The target was a DUF2147 domain-containing protein from Gammaproteobacteria.

Target sequence: MNTQFFSRLAFISAIYCSSLAYAANADPLLGKWKTLDYRTDFSLSDVIMSQDKQGAYAATIIELSAVPCAPRLENCTLCTCKNKDKPLLGFVPLTHSKATPRNTIEFYEGDYLDPRTGKQYKTRARLSNSGKHLTLSNVDLATHARHKMTWVKY

Starting minibinder sequence: GSSHESSAEKRERYIRELEEAEEMIEELFDKIDSSSDGNALDRIELHHLKKKRRILRRLIEALEA

Predicted starting complex, target first:
Amino acid sequence: MNTQFFSRLAFISAIYCSSLAYAANADPLLGKWKTLDYRTDFSLSDVIMSQDKQGAYAATIIELSAVPCAPRLENCTLCTCKNKDKPLLGFVPLTHSKATPRNTIEFYEGDYLDPRTGKQYKTRARLSNSGKHLTLSNVDLATHARHKMTWVKY
Amino acid sequence: GSSHESSAEKRERYIRELEEAEEMIEELFDKIDSSSDGNALDRIELHHLKKKRRILRRLIEALEA
């Protein structure tokens, strides 16, 4: 649809202005990401980042990568309690993450459960300028050890 | 300054170097993503920093074992 077509209908023009404002505010965190192993940089899985009605982000595993010289892992065998042996396809390793009030290029106070180790982390993340790399800063809930991992947009 | 660094002091130095390497990697993600044509040297540096990060992580783990 061209801009001249939109300007003929004043009420529809108001709707299109809302749609253009929504598109201009498109959230760069949403969509598909490859999760990389923080020790090796091998791709571990593909996830979809989504957002609930309260503004919290979650990432859901939609595909598992073959890791060279490693056994296939299809369930969270090292998880505990309600997550014990949960299938990795459809697993939600990232939950409860909220963007800062002013932007969608960072989130804080996320919960990250690594489905390959069962370890749980407090996490925060920052997008690169182009939105192609997401750096997650993880703090192990049990040991307080820290590491950074990279997710790559595709 | 002593030239004989304790295992605890060595571990703390490796942690600081690891944090610096991780910050430099993030800066290169920003730089490379914004300039696709003139970034060959930056991609080489990124490769070296990722290797340094892996080595530092292994050295820290060895001192914790």

All structures and binding outcomes described here were computed, and none was measured.

## Variant 1: F29Y

With F29Y, the binder was expected to bind about as tightly as before. F29, on the binder's first helix, packed against H133 and T150 in the target's strands, and tyrosine did the same. The shared aromatic ring probably supplied the contact, with the hydroxyl adding little. The starting design remained the parent sequence.

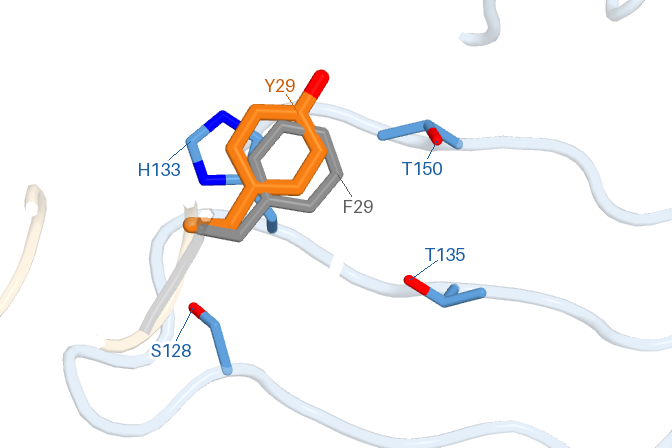
F29Y near target residues S128, H133, T135 and T150, with the old side chain gray, the new one orange and the target's residues blue. Dashes in these pictures mark polar contacts in a single prediction; the text follows the consensus of the predictions, so the two can differ.

## Variant 2: F29N

When F29N was introduced, the prediction was looser binding. The smaller, polar asparagine still touched the target's H133 but no longer reached T150. Nearby, binder D30 lost its salt bridge to target R126, and binder D33 its hydrogen bond to target S128. The ring may therefore have helped to seat its polar neighbors. The mutation was not kept.

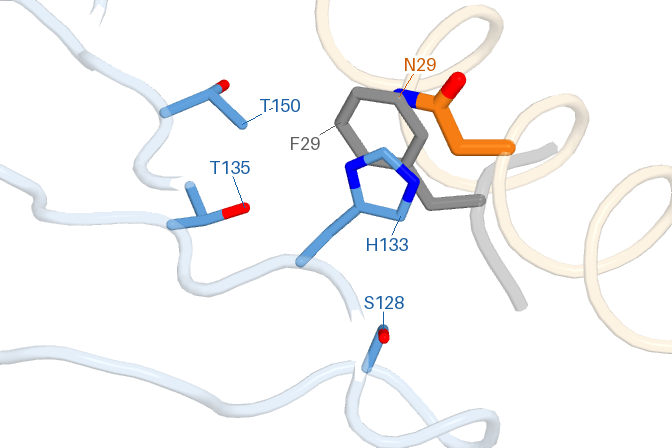
F29N with target residues S128, H133, T135 and T150.

## Variant 3: F29L

Following F29L, the complex showed impaired binding in the prediction. Leucine could not be placed reliably, so its contacts were unknown. Since it is hydrophobic but branched, the result suggested that the target's H133 and T150 suited a broad, flat ring better than nonpolar bulk alone. F29 stayed.

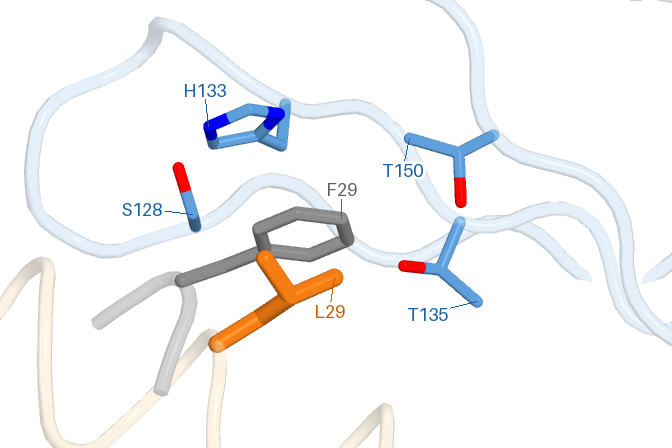
F29L with target residues S128, H133, T135 and T150.

## Variant 4: R53K

Under R53K, predicted binding to the target was better. On the binder's second helix, R53 had formed a salt bridge with D41 in a target loop, and lysine preserved it. Binder R57 meanwhile lost a hydrogen bond to the backbone of target K148. Lysine's more compact charged group may have fitted the loop better, but the contacts did not explain the gain. This variant became the parent sequence.

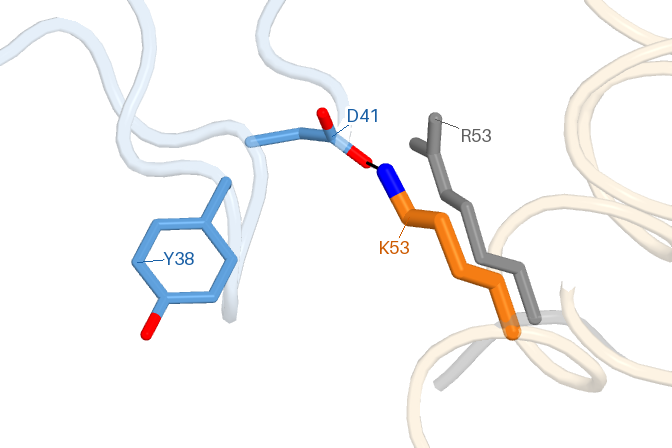
R53K beside target residues Y38 and D41.

## Variant 5: E22G

The sequence containing E22G was predicted to bind far more loosely. In the parent sequence, E22 on the first helix packed against the target's K148 and hydrogen-bonded to its backbone. Glycine, which has no side chain, made no lasting contact. The loss of that anchor was a likely cause, perhaps compounded by glycine's tendency to destabilize helices. E22 was retained.

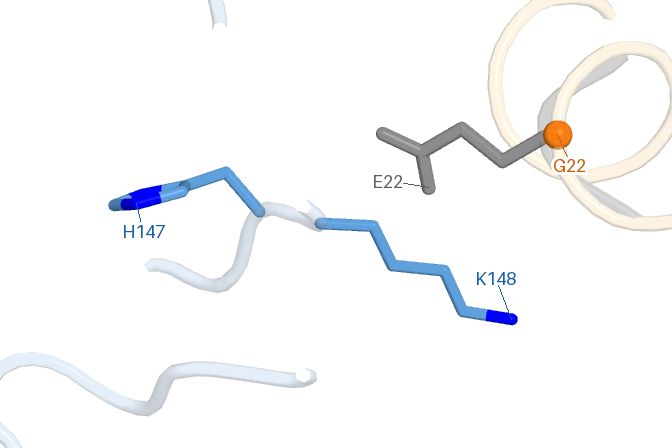
E22G near target residues H147 and K148.

## Variant 6: D30L

With D30L, the binder was expected to bind much less tightly. D30, also on the first helix, formed a salt bridge with the target's R126, lay against its loop residue N129 and hydrogen-bonded to the N129 backbone. Leucine's position was uncertain, but its hydrocarbon side chain could supply neither charge pairing nor hydrogen bonding, which probably accounted for the decline. The mutation was discarded.

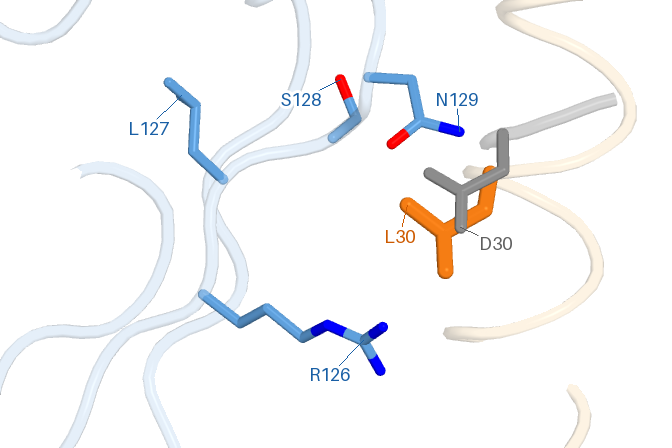
D30L with target residues R126, L127, S128 and N129.

## Variant 7: D30Y

Introducing D30Y gave far looser predicted binding. Tyrosine rested against the target's R126, S128 and N129, without aspartate's salt bridge or backbone hydrogen bond. Elsewhere, binder E27 gained a salt bridge to target R126, and binder E22 came against target H147. These additions apparently could not replace a short acidic side chain at position 30, and the parent sequence stood.

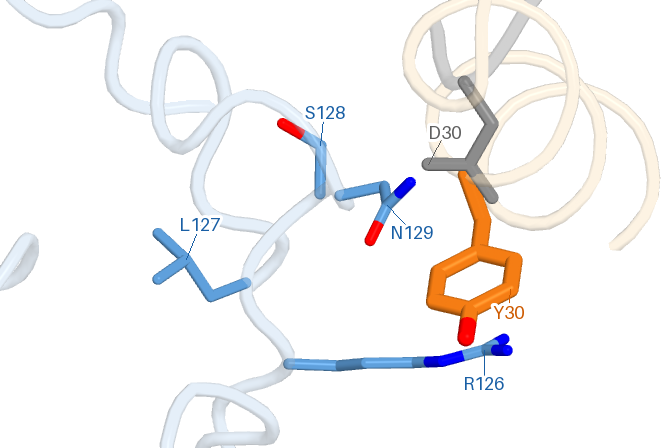
D30Y with target residues R126, L127, S128 and N129.

## Variant 8: R54Q

Following R54Q, the modelled complex showed essentially unchanged binding. R54, on the second helix, had paired with the target's D41 in the starting design, but in the current parent sequence it only packed against target R39 and T40. Glutamine merely grazed those residues, suggesting that neither this packing nor the positive charge mattered much here. R54 was left in place.

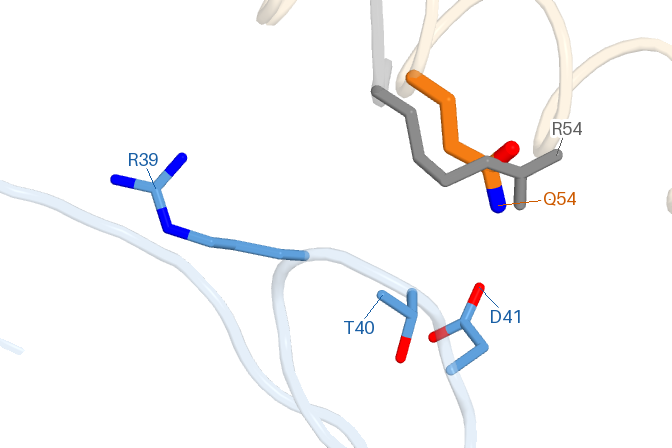
R54Q beside target residues R39, T40 and D41.

## Variant 9: E22Q

Under E22Q, computed binding was much worse. Glutamine has nearly the shape of glutamate but no charge, and it could not be positioned with confidence. A carboxylate is generally a stronger hydrogen-bond acceptor than an amide, which may have mattered at the backbone of the target's K148. Side-chain length alone seemed insufficient, and E22 stayed.

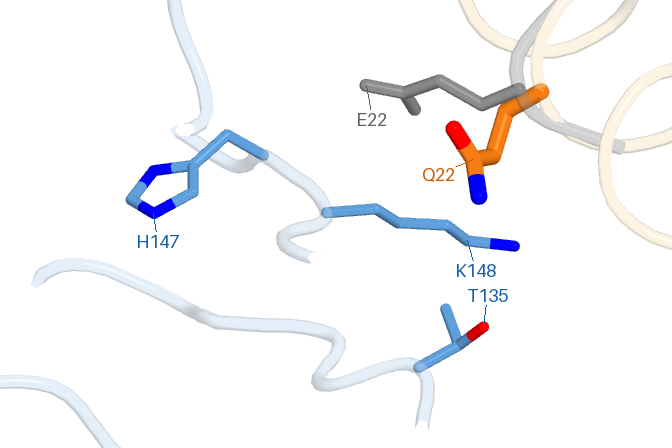
E22Q, laid onto the earlier design's pose, with target residues T135, H147 and K148.

## Variant 10: E26K

The sequence containing E26K bound far more loosely in the prediction. E26, in the middle of the first helix's binding face, formed salt bridges with the target's R126 and K148 and packed against its T135. No dependable placement emerged for lysine. Reversing the charge presumably removed the attraction to these basic residues and may have added repulsion. The mutation was dropped.

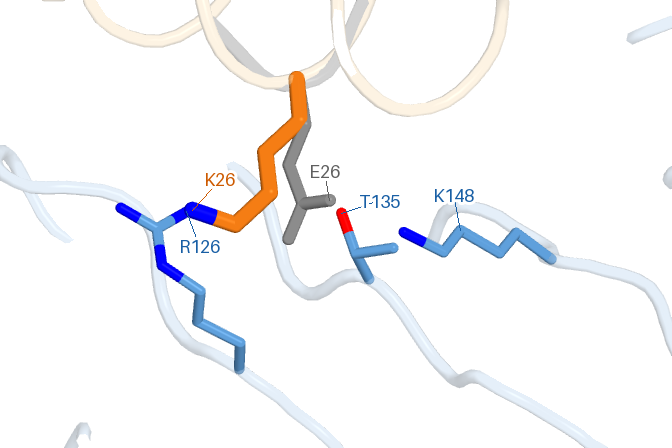
E26K, laid onto the earlier design's pose, with target residues R126, T135 and K148.

## Variant 11: F29N

With F29N, now in the parent sequence carrying K53, the binder was expected to bind far less tightly. Asparagine again kept contact with the target's H133 and lost T150. Binder D30 came against target S128 but gave up its salt bridge to R126, while binder D33 lost its hydrogen bond to S128. The recurrence supported the idea that the ring held this stretch of helix in position. F29 was kept.

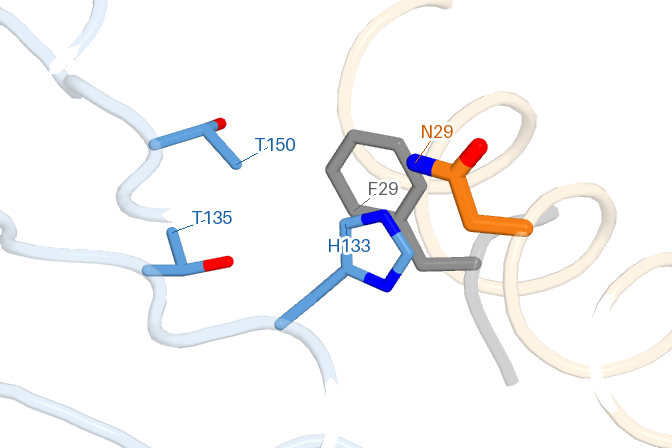
F29N with target residues H133, T135 and T150.

## Variant 12: E22H

When E22H was introduced, much looser binding was predicted. Histidine's placement was unresolved, leaving no sign that it could reproduce glutamate's packing and backbone hydrogen bond at the target's K148. Glycine, glutamine and histidine differ widely in shape but all lack a negative charge, so the carboxylate seemed the likeliest requirement. The parent sequence was unchanged.

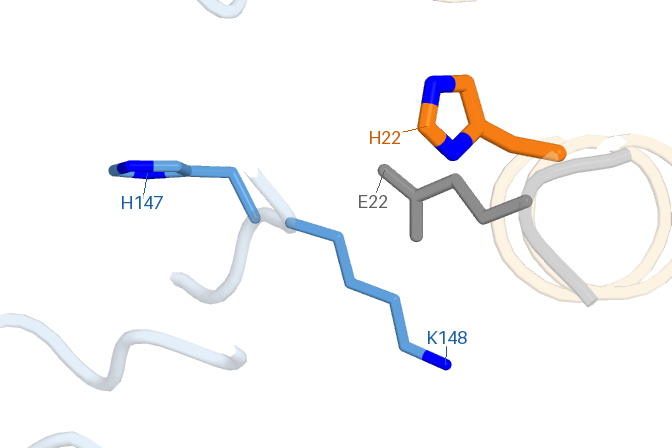
E22H, laid onto the earlier design's pose, with target residues H147 and K148.

## Variant 13: E26M

Following E26M, the complex showed severely impaired binding in the model. Methionine is long and flexible, but it cannot form glutamate's salt bridges with the target's R126 and K148, and its own contacts remained uncertain. Because a neutral residue also fared badly, losing the acid appeared costly even without the repulsion that lysine could bring. E26 remained.

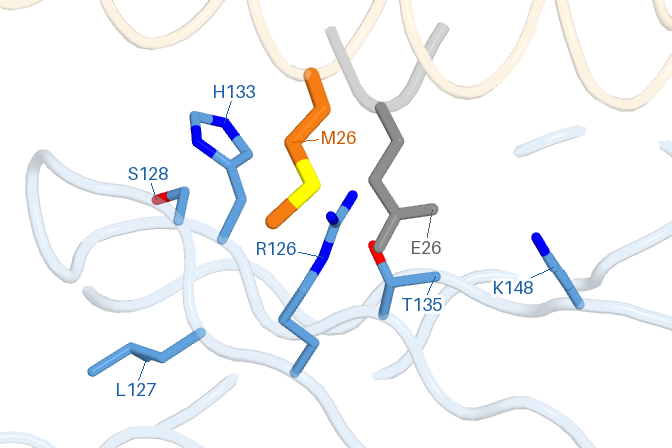
E26M with target residues R126, L127, S128, H133, T135 and K148.

## Variant 14: R57Y

Under R57Y, predicted binding was far better. R57, on the second helix, had packed against the target's loop residues Y38 and R39 and hydrogen-bonded to the Y38 backbone. Tyrosine kept the packing and gave up the hydrogen bond. Its rigid ring may have offered a better surface for these residues while removing a positive charge from beside R39, although the contacts alone did not establish why. The variant, carrying K53 and Y57, became the parent sequence.

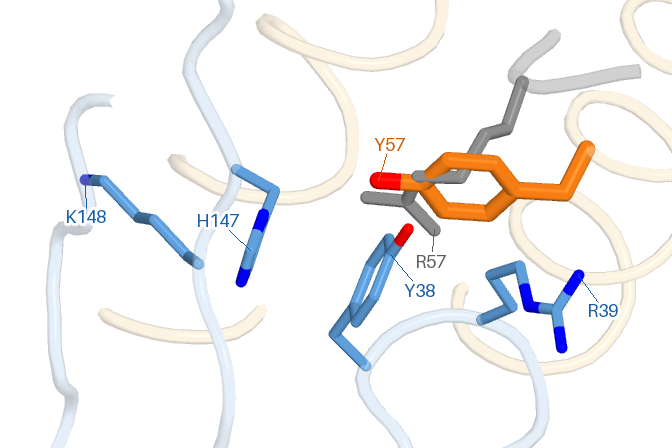
R57Y with target residues Y38, R39, H147 and K148.

## Variant 15: E23D

The sequence containing E23D was predicted to bind with about the same tightness. E23, on the first helix, only brushed the target's K148, whereas the shorter aspartate formed a salt bridge with it. That lysine was already paired with binder E26, which may explain why another acidic partner added little. The mutation was not carried forward.

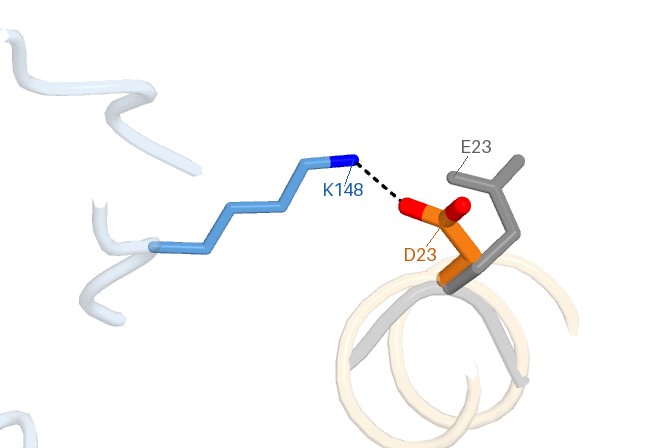
E23D beside target residue K148.

## Variant 16: F29Y

With F29Y, this time alongside K53 and Y57, the binder was expected to bind about as tightly as the parent sequence. Tyrosine again matched phenylalanine's packing on the target's H133 and T150. Either ring therefore seemed adequate in both backgrounds, and F29 was retained.

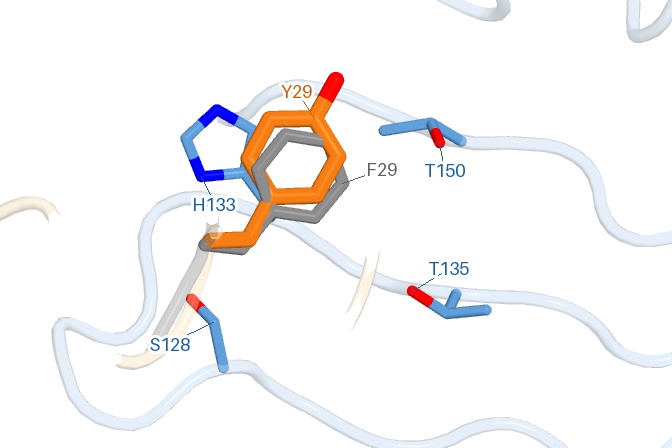
F29Y with target residues S128, H133, T135 and T150.

## Variant 17: D30T

Introducing D30T led to looser predicted binding. Threonine still lay against the target's N129, but it lost aspartate's hydrogen bond to that residue's backbone and the salt bridge to target R126. Being small and polar was apparently not enough, and, as with leucine and tyrosine, the missing carboxylate was the probable cause. The mutation was not kept.

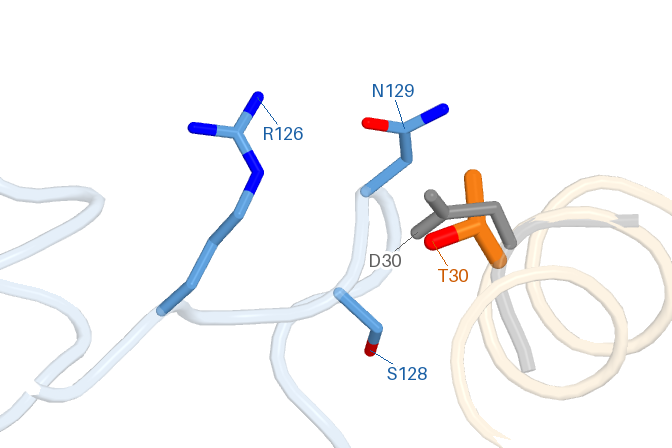
D30T with target residues R126, S128 and N129.

## The resulting design

The best design was variant 14, which combined R53K and R57Y. It had a confidently modelled interface and was predicted to bind far better than the starting design.

Final sequence: GSSHESSAEKRERYIRELEEAEEMIEELFDKIDSSSDGNALDRIELHHLKKKKRILYRLIEALEA

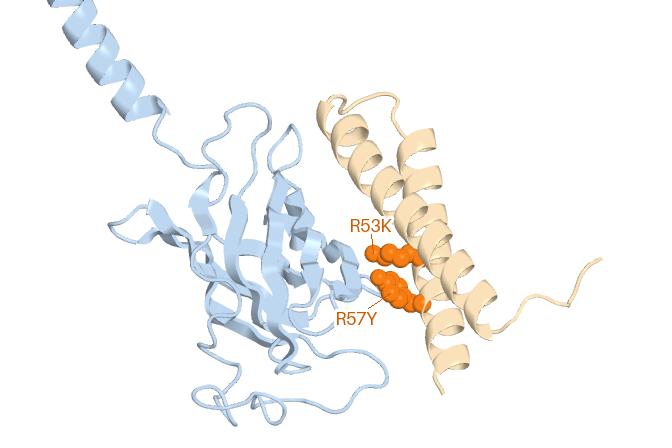
The whole final complex, with the target pale blue, the binder pale orange and the side chains that differ from the start shown as orange spheres.

## What the target favored

On the binder's first helix, the predictions favored acids around an aromatic ring: E22 at the backbone of target K148, E26 paired with target R126 and K148, and D30 at target R126 and N129. Every replacement tried at these acidic positions weakened predicted binding, even the conservative E22Q. Position 29 suited phenylalanine or tyrosine against target H133 and T150, but not leucine or asparagine.

On the second helix, the predictions favored lysine over arginine at position 53, facing target D41, and tyrosine over arginine at position 57, against target Y38 and R39. Binder positions 23 and 54 each tolerated the substitution tried. In the final model, binder E19 and E61 also paired with target R146 and R39, respectively, and binder D33 hydrogen-bonded to target S128 and S130, though none of these positions was varied. Above all, the predictions argued against removing the charges at binder positions 22, 26 and 30 or giving up the ring at 29.